# Antibody mutations at the interface with a Streptomycetaceae immunity protein

The target was a contact-dependent growth inhibition system immunity protein from Streptomycetaceae.

Target sequence: MASPDGRPTRLVATAHALRRRPIGELTVEDMRLLIGQDVGLPQLLPLALNVLRDNPMAEGDMYEGDLLAAVLTRSPAVWATPSGLGPELRAIVSELTDLPPGLQQKVERFLTS

Starting antibody Fv, numbered sequentially along each chain: VH: DVQLQESGPGLVKPSQSLSLTCSVTGYSITSGGFWSWIRQFPGNKLEWMGYILFNGETVFNPSLKSRFSITRDTSKNQFFLKLNSVTTEDTATYYCTRAPIKTRPMDFWGQGTSVTVSS VL: DIQLTQTTSSLSASLGDRVTISCRASQDIFGLLNWYQQKPDGTVKLLIYYASNLYSGVPSRFTASGSGRDYSLAISNLEQEDIATYFCQQTFIVPRTFGGGTKLEIK

Structure prediction before any mutation:
Amino acid sequence: MASPDGRPTRLVATAHALRRRPIGELTVEDMRLLIGQDVGLPQLLPLALNVLRDNPMAEGDMYEGDLLAAVLTRSPAVWATPSGLGPELRAIVSELTDLPPGLQQKVERFLTS
Amino acid sequence: DVQLQESGPGLVKPSQSLSLTCSVTGYSITSGGFWSWIRQFPGNKLEWMGYILFNGETVFNPSLKSRFSITRDTSKNQFFLKLNSVTTEDTATYYCTRAPIKTRPMDFWGQGTSVTVSS
Amino acid sequence: DIQLTQTTSSLSASLGDRVTISCRASQDIFGLLNWYQQKPDGTVKLLIYYASNLYSGVPSRFTASGSGRDYSLAISNLEQEDIATYFCQQTFIVPRTFGGGTKLEIK
């Protein structure tokens, strides 16, 4: 049964927007949320990496760098796919310095996985 | 300031290997970027072959992956193409390119080098 | 693989004209499309990146637009130096792919 008021959750509503155009209605926060839930990764990861190439510390609604954190914490299987996404993400993060400790930790875990 | 120059043999026999060098000046290939090989067939069709990243990782066009490799010599600021078991279908002009990591596509191209595969 | 189709392979126009070159992707590429100019001597230069952004040093008479699957490059006030072949390229997914090219001639 849906929630008591019958309205879709933000995640369900955002997933529907991903399947409908225009994609330009998706924000950094929308990408952070969907990617964090493993929703729409084939379309969203290339788009997120394009944002992160320009601004690695792009911020949704949570904190500076929260999009990068969501991307870095995907399972290793996501990066094993021969899509070029893994090598690109490694290249992006290898140029980063002076990261907050929590984000630095995620970078280190990603690079060793 | 950044310049790329392709070099290598212009004629290769079928079943042999094609080897090309891209020499880069004005920018270190380890400082950043995607360092790519592109080829243009007779009739103008362009094909992206793959790249080597500034950290040494490679990504290849799946259609070429078993025959194709990219390596580099960072002390000479060069990267290399090797294509095995060539046929006449590999006759093309070969370009090397740079794309910066930040949001820019291939902003520097070499002049191109013509390669003919013929008996 | 994403196919890019430039349905016009060859164009002829006069100095001072405006022309438009089209590129259609086989699927949505979310604006991750670039335009390159190849001069007759084989020299290749970047014109436009990410659908509509003019690369530094490129004359403002070059403009571009598009979204989804449909993209275009417009050249106004054609000059002799614009004799070239124009290619679109997508960078959304590997393999990176190019359109077939549109050759522009000035009569």
């Amino acid at each position: 049964m849906a929630s008591p008021d019958g309205r879709p959750t933000r995640l369900v509503a955002t997933a529907h927007a991903l399947r409908r155009r225009p994609i330009g209605e998706l924000t950094v926060e929308d990408m952070r949320l969907l990617i964090g839930q493993d929703v729409g990764l084939p379309q969203l990861l290339p788009l997120a990496l394009n944002v992160l190439r320009d601004n690695p510390m792009a911020e949704g609604d949570m904190y500076e760098g929260d999009l990068l954190a969501a991307v870095l914490t995907r399972s290793p299987a996501v990066w094993a796919t021969p899509s070029g996404l893994g090598p690109e993400l490694r290249a992006i993060v290898s140029e980063l310095t002076d990261l907050p400790p929590g984000l630095q930790q995620k970078v280190e875990r990603f690079l060793t996985s | 300031d950044v310049q790329l120059q392709e070099s290598g043999p212009g004629l290769v026999k079928p079943s042999q290997s094609l080897s090309l060098t891209c020499s880069v000046t004005g920018y270190s290939i380890t400082s950043g970027g995607f360092w790519s090989w592109i080829r243009q067939f007779p009739g103008n069709k362009l094909e992206w072959m793959g790249y080597i990243l500034f950290n040494g990782e490679t990504v290849f066009n799946p259609s070429l992956k078993s025959r194709f490799s990219i390596t580099r010599d960072t002390s000479k600021n060069q990267f290399f193409l090797k294509l095995n078991s060539v046929t006449t279908e590999d006759t093309a002009t070969y370009y090397c390119t740079r794309a910066p990591i930040k949001t820019r596509p291939m902003d520097f191209w070499g002049q191109g080098t013509s390669v003919t595969v013929s008996s | 693989d994403i196919q890019l189709t430039q349905t016009t392979s060859s164009l002829s126009a006069s100095l001072g004209d405006r022309v438009t070159i089209s590129c259609r992707a086989s699927q949505d590429i979310f604006g991750l499309l670039n335009w390159y100019q190849q001069k007759p001597d084989g020299t290749v230069k970047l014109l436009i990146y990410y659908a509509s952004n003019l690369y530094s040093g490129v004359p403002s008479r070059f403009t571009a637009s598009g979204s989804g699957r449909d993209y275009s490059l417009a050249i106004s006030n054609l000059e002799q130096e614009d004799i070239a072949t124009y290619f679109c390229q997508q960078t959304f997914i590997v393999p990176r792919t190019f359109g077939g090219g549109t050759k522009l001639e000035i009569k």

Every structure and binding effect described here was predicted by computation rather than measured.

## CDR-L1 and CDR-H2

Light-chain Leu32→Arg made a far poorer predicted binder than the starting design, which remained the parent. The leucine in CDR-L1 had packed against target Asn50, whereas the mutant could not be placed reliably on the target. A long, charged side chain may fit badly where a compact hydrophobic one had rested against the helix.

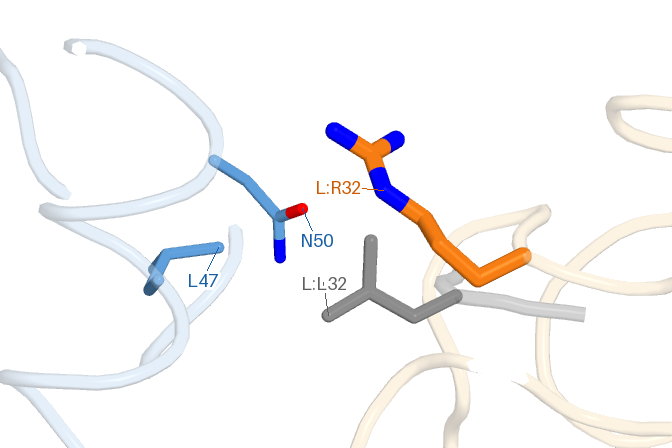
Light-chain Leu32→Arg near target Leu47 and Asn50, with the old side chain in gray, the new one in orange and the target's residues in blue. In every panel, a dashed line is a polar contact in that particular model; the text goes by what most predictions agree on, which may be fewer bonds.

Heavy-chain Leu53→Tyr and Pro100→Gly together were predicted to impair binding severely, leaving no dependable model of the complex. Leu53 had rested on target Pro87 and Ala91, while Pro100 had no consistent contact. Tyrosine might have crowded that nonpolar patch, or glycine might have loosened CDR-H3, but the effects could not be separated.

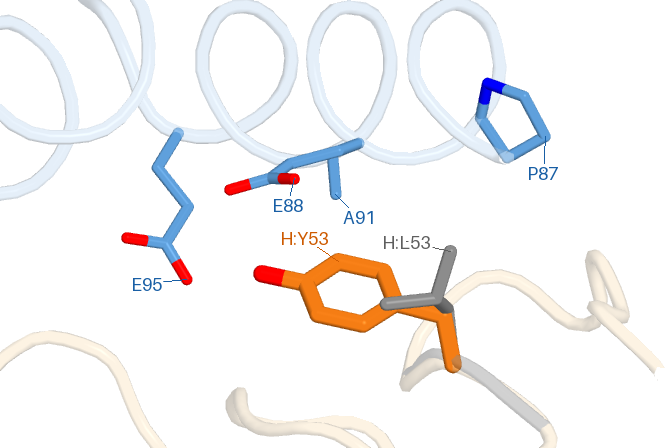
Heavy-chain Leu53→Tyr, superimposed on the parent's pose, with target Pro87, Glu88, Ala91 and Glu95.

Heavy-chain Val59→Tyr was expected to hurt binding greatly. The valine had lain against target Gly84 and Pro87, where a loop leads into a helix, and the mutant's position was uncertain. Glycine lets a neighbour approach the backbone closely, so there may have been little room for a ring.

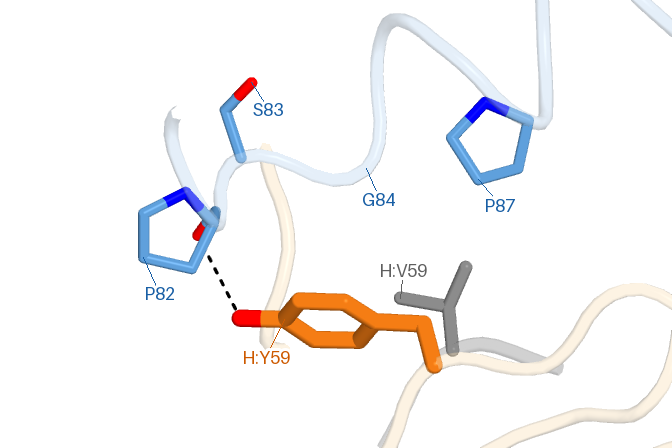
Heavy-chain Val59→Tyr beside target Pro82, Ser83, Gly84 and Pro87.

Heavy-chain Val59→Phe also gave a poorer predicted binder, though by a smaller margin. Again, no reliable arrangement replaced the valine's packing on target Gly84 and Pro87. Since phenylalanine lacks tyrosine's hydroxyl, bulk itself was probably unfavorable here, with the polar tip perhaps adding to the cost.

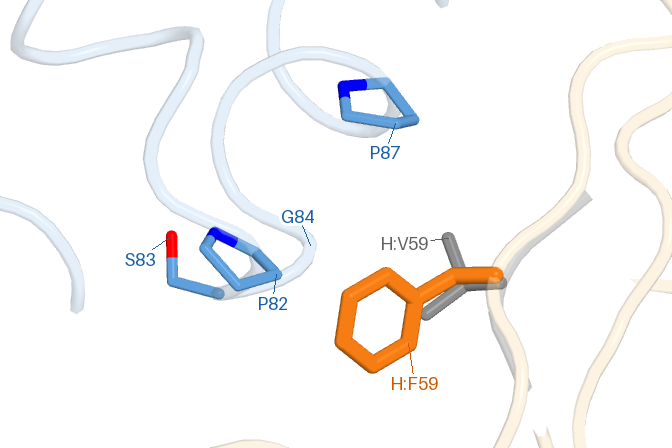
Heavy-chain Val59→Phe beside target Pro82, Ser83, Gly84 and Pro87.

## CDR-H3 and the light-chain loops

Heavy-chain Thr103→Ser was predicted to impair binding. The threonine in CDR-H3 had packed against target Asp54, and the serine mutant could not be docked with confidence. Serine keeps the hydroxyl but lacks the methyl group, which suggested that threonine's branched shape helped to fill the site or steady the loop.

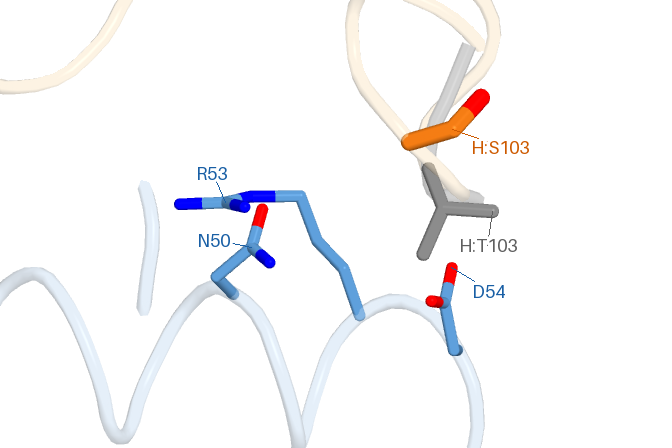
Heavy-chain Thr103→Ser with target Asn50, Arg53 and Asp54.

With light-chain Phe30→Leu, the antibody became a much poorer predicted binder. The phenylalanine had spanned target Ile23, Gln43 and Leu47, while the mutant had no well-defined placement. Hydrophobicity alone seemed insufficient, perhaps because leucine could not cover this patch as a broad, flat ring did.

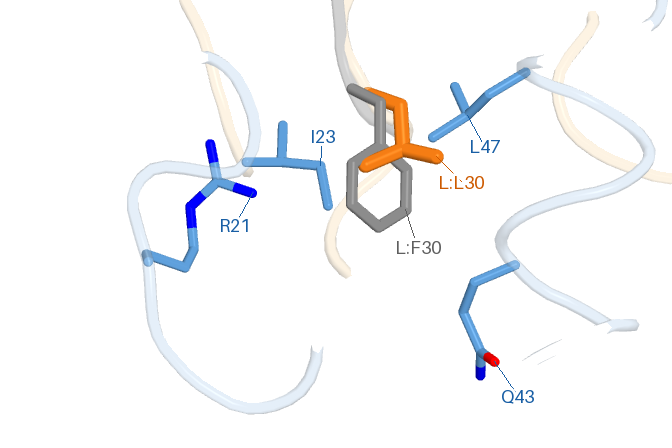
Light-chain Phe30→Leu, overlaid on the parent's pose, with target Arg21, Ile23, Gln43 and Leu47.

Light-chain Arg96→Tyr was predicted to improve binding, and this mutant became the parent. Both the old and the new CDR-L3 side chain only grazed target Glu88, and light-chain Phe30 lost its packing on target Gln43, so the contacts did not explain the gain. One possibility is that a neutral ring sat more comfortably than a charge with no close partner on the target.

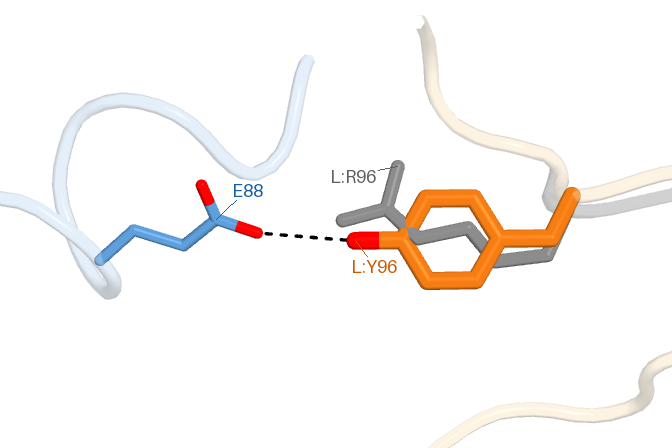
Light-chain Arg96→Tyr near target Glu88.

## The aromatic rim and the region around Glu88

Combining heavy-chain Tyr51→Ile with Val59→Thr was expected to hurt binding badly. Tyr51 had only brushed target Gly84 and Glu88, Val59 had packed on target Gly84 and Pro87, and the mutant yielded no trustworthy complex. Threonine resembles valine in shape but would bring a hydroxyl to a nonpolar contact. Losing the Tyr51 ring might equally have disturbed the support for CDR-H2.

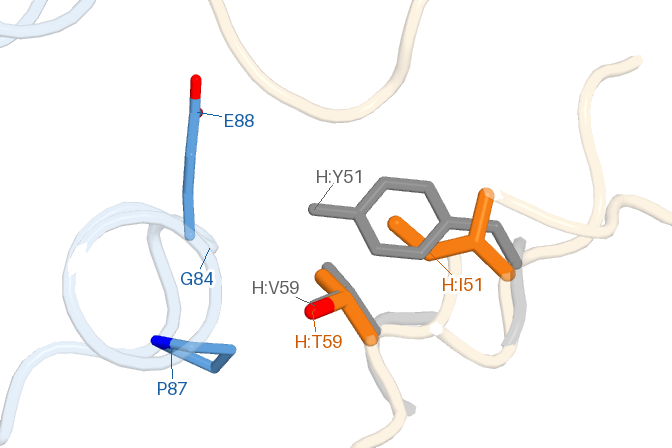
Heavy-chain Val59→Thr and Tyr51→Ile with target Gly84, Pro87 and Glu88.

Light-chain Phe30→Tyr left predicted binding essentially unchanged and was not carried forward. In this parent, the phenylalanine had touched target Ile23, Gly24 and Leu47, and tyrosine kept the packing on Ile23 and Leu47. Set beside the leucine result, this suggested that the ring mattered and that a hydroxyl was merely tolerated.

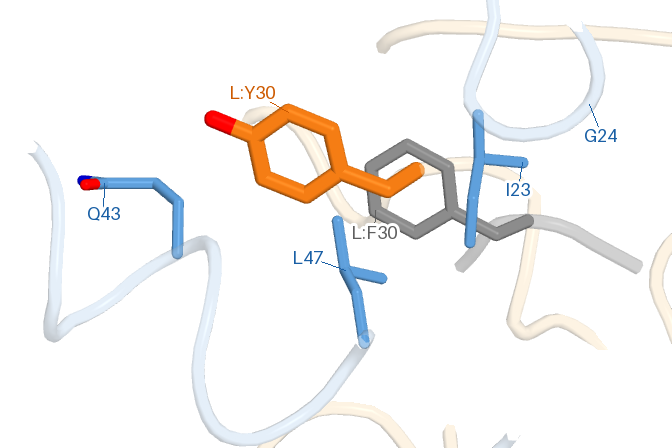
Light-chain Phe30→Tyr among target Ile23, Gly24, Gln43 and Leu47.

The heavy-chain pair Phe54→Tyr and Arg104→Thr produced a far poorer predicted binder, whose position on the target was unresolved. Phe54 had packed on target Ala91 and Glu95. Arg104 had formed a salt bridge with target Glu88 while also lying against target Arg53, close to a like charge. Threonine may have been too small to fill that space, although the new hydroxyl at position 54 could also have been responsible.

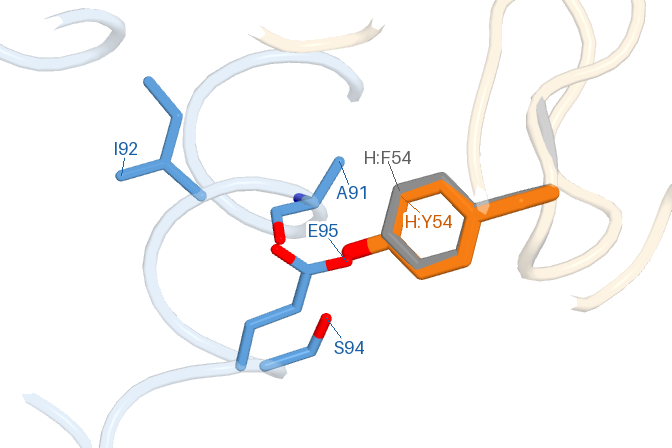
Heavy-chain Phe54→Tyr, superimposed on the parent's pose, with target Ala91, Ile92, Ser94 and Glu95.

Heavy-chain Phe34→Tyr was expected neither to help nor to hurt appreciably, and the parent was retained. Either ring at this CDR-H1 position packed against target Glu88. The added hydroxyl gained no hydrogen bond to the target, consistent with a contact made mainly by the ring.

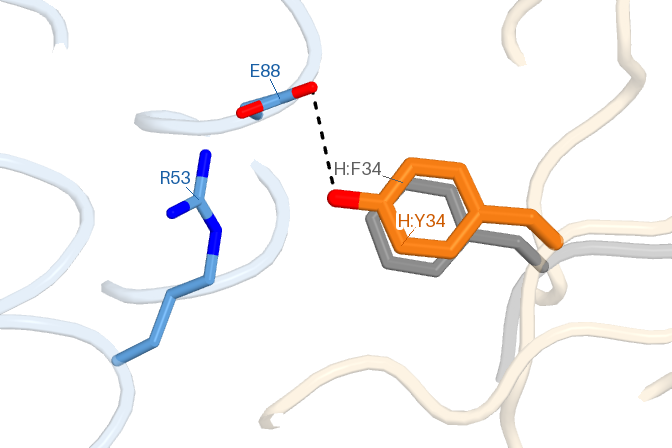
Heavy-chain Phe34→Tyr with target Arg53 and Glu88.

## CDR-H3 at Arg53 and Asp54

Heavy-chain Arg104→Tyr with light-chain Ile29→Val gave a far better predicted binder, which became the parent. Position 104 gave up its salt bridge to target Glu88 and its like-charge contact with target Arg53, making a backbone hydrogen bond with Arg53 instead. Heavy-chain Pro100 also gained a backbone hydrogen bond with that arginine. Heavy-chain Ile101 now packed on target Ala91 and Glu95, while heavy-chain Phe54 left Glu95.

Removing the positive charge while keeping a large side chain may have let CDR-H3 settle around target Arg53. Light-chain position 29 had no consistent target contact before or after, making Tyr104 the likelier cause, but neither mutation was tested alone.

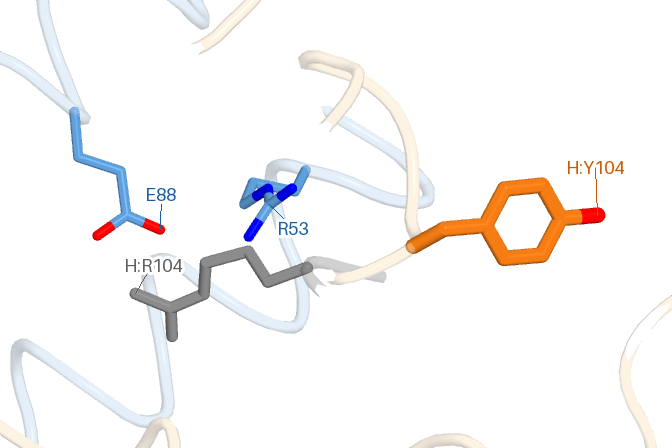
Heavy-chain Arg104→Tyr with target Arg53 and Glu88.

Heavy-chain Thr103→Arg was predicted to impair binding sharply. In the new parent, the threonine had hydrogen-bonded to target Asp54, whereas the mutant had no reliable orientation. Although arginine can pair with aspartate, it may have been too long here and would have returned a positive charge to the vicinity of target Arg53. Together with the serine result, this pointed to a close fit for threonine.

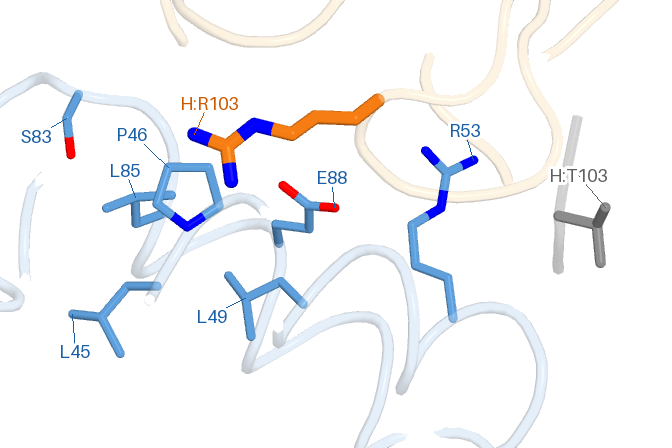
Heavy-chain Thr103→Arg, overlaid on the parent's pose, with target Leu45, Pro46, Leu49, Arg53, Ser83, Leu85 and Glu88.

## The flanking helices

Light-chain Phe30→Leu, repeated in this parent, was again expected to hurt binding greatly. The ring had packed on target Ile23 and Leu47, and without it the complex could not be modelled confidently. The added CDR-H3 contacts apparently did not relieve the need for an aromatic residue here.

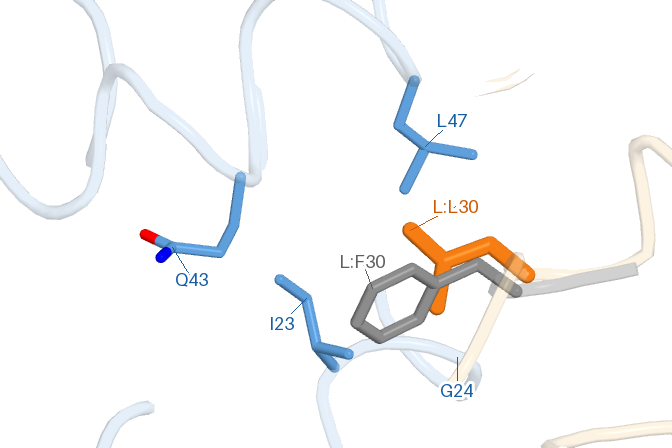
Light-chain Phe30→Leu with target Ile23, Gly24, Gln43 and Leu47.

Heavy-chain Ser31→Arg and Ile101→Leu together made a much poorer predicted binder. Arg31, like the serine, only skimmed target Glu95. Ile101 had packed on target Ala91 and Glu95 and made a backbone hydrogen bond with target Arg53, whereas leucine merely packed on Arg53. Heavy-chain Lys102 and Thr103 also lost their hydrogen bonds to target Asp54.

Heavy-chain Phe54 shifted from target Ser94 to Glu95, and light-chain Tyr96 gained a hydrogen bond to target Glu88, evidently without compensating. Isoleucine's branching next to the backbone may have held CDR-H3 in shape, though a contribution from Arg31 could not be excluded.

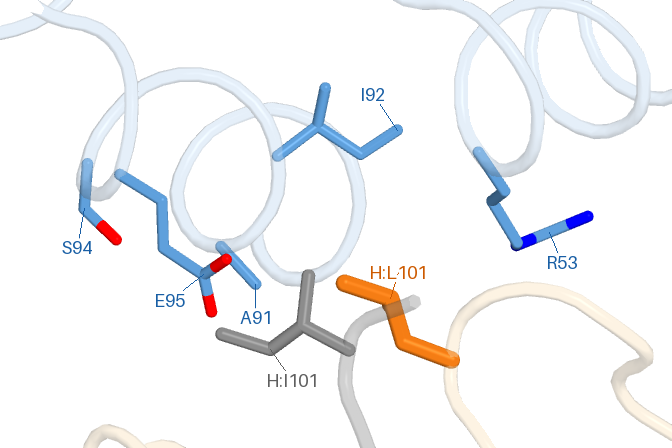
Heavy-chain Ile101→Leu with target Arg53, Ala91, Ile92, Ser94 and Glu95.

Light-chain Tyr50→Val was predicted to impair binding heavily. The CDR-L2 tyrosine had both packed on and hydrogen-bonded to target Asn50, while the shorter, nonpolar valine kept no lasting contact. Heavy-chain Pro100 and Ile101 lost their backbone hydrogen bonds with target Arg53, and heavy-chain Phe54 left target Ser94, although light-chain Tyr96 gained a hydrogen bond to target Glu88. Tyr50 thus seemed to help position the wider interface.

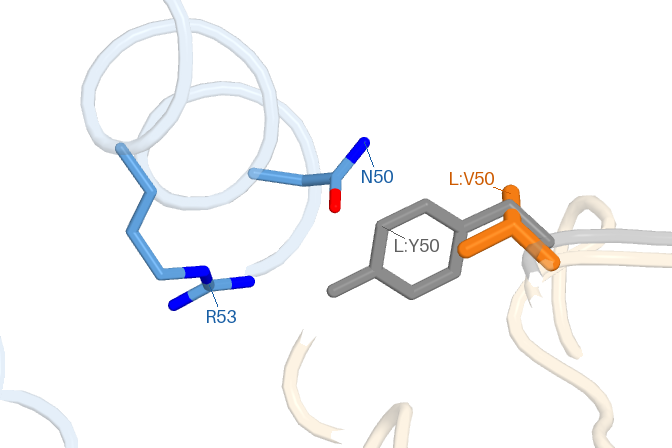
Light-chain Tyr50→Val with target Asn50 and Arg53.

Heavy-chain Phe34→Trp combined with light-chain Leu32→Phe was expected to hurt binding severely, and no credible complex emerged. Phe34 had packed on target Glu88, and Leu32 on target Leu47 and Asn50. Both mutations added bulk, so either could have caused crowding. At light-chain position 32, that reading also fitted the earlier arginine result.

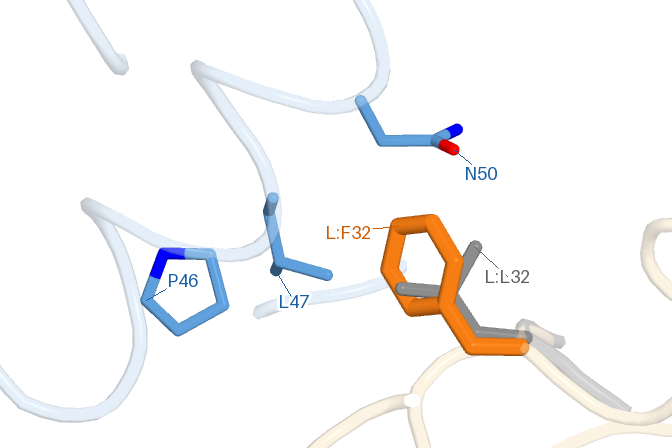
Light-chain Leu32→Phe, superimposed on the parent's pose, with target Pro46, Leu47 and Asn50.

Heavy-chain Glu57→Ala with light-chain Phe92→Tyr yielded a far poorer predicted binder that could not be positioned with any certainty. Glu57 had packed on target Pro87 and Arg90 and formed a salt bridge with Arg90, which alanine cannot do. Phe92 had nestled against target Gln43, Pro46 and Leu47, where a hydroxyl might be hard to accommodate. Either change could have accounted for the decline.

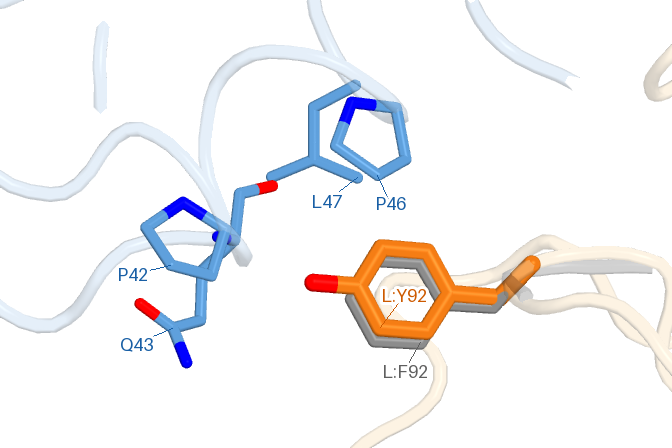
Light-chain Phe92→Tyr, overlaid on the parent's pose, with target Pro42, Gln43, Pro46 and Leu47.

## The interface as a whole

The best design carried heavy-chain Arg104→Tyr and light-chain Ile29→Val and Arg96→Tyr. It was a far better predicted binder than the starting antibody, and its interface was modelled with moderate confidence.

Final sequence: VH: DVQLQESGPGLVKPSQSLSLTCSVTGYSITSGGFWSWIRQFPGNKLEWMGYILFNGETVFNPSLKSRFSITRDTSKNQFFLKLNSVTTEDTATYYCTRAPIKTYPMDFWGQGTSVTVSS VL: DIQLTQTTSSLSASLGDRVTISCRASQDVFGLLNWYQQKPDGTVKLLIYYASNLYSGVPSRFTASGSGRDYSLAISNLEQEDIATYFCQQTFIVPYTFGGGTKLEIK

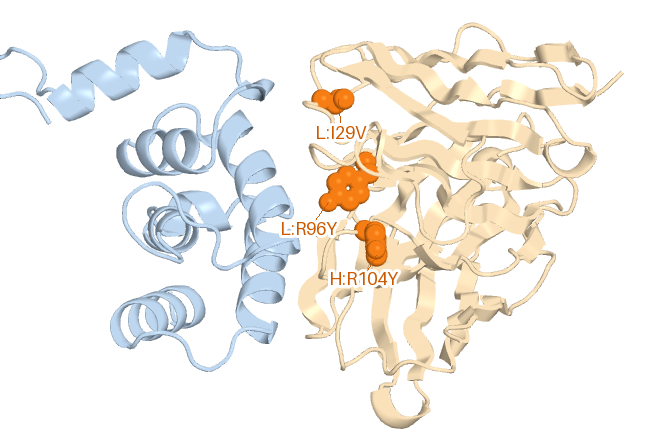
The final complex, with the target in pale blue, the antibody in pale orange and the side chains that differ from the start as orange spheres.

At target Arg53 and Asp54, the predictions favored a CDR-H3 that offered hydrogen bonds, many through the backbone. This meant threonine at heavy-chain position 103 and, on the evidence of paired mutations, isoleucine at 101 and a large, neutral tyrosine at 104. Tyrosine was also preferred to arginine at light-chain position 96, near target Glu88.

On the target surface from Ile23 across Leu47 to Asn50, the predictions favored light-chain side chains of particular shapes: phenylalanine or tyrosine at 30, a compact leucine at 32, and a tyrosine at 50 able to both pack and hydrogen-bond. Light-chain Phe92 completed this patch, though it was never varied alone.

Along target Gly84 to Ala91, they favored a small, nonpolar valine at heavy-chain position 59 and accepted either phenylalanine or tyrosine at 34. Heavy-chain Leu53 and Phe54 supplied further packing, and Glu57 paired with target Arg90, but these too were changed only in combination.

The predictions argued against adding bulk at close contacts, trimming the light-chain rings at 30 and 50, and placing positive charge near target Arg53. Overall, they favored snug packing on either side of a CDR-H3 loop hydrogen-bonded to target Arg53 and Asp54.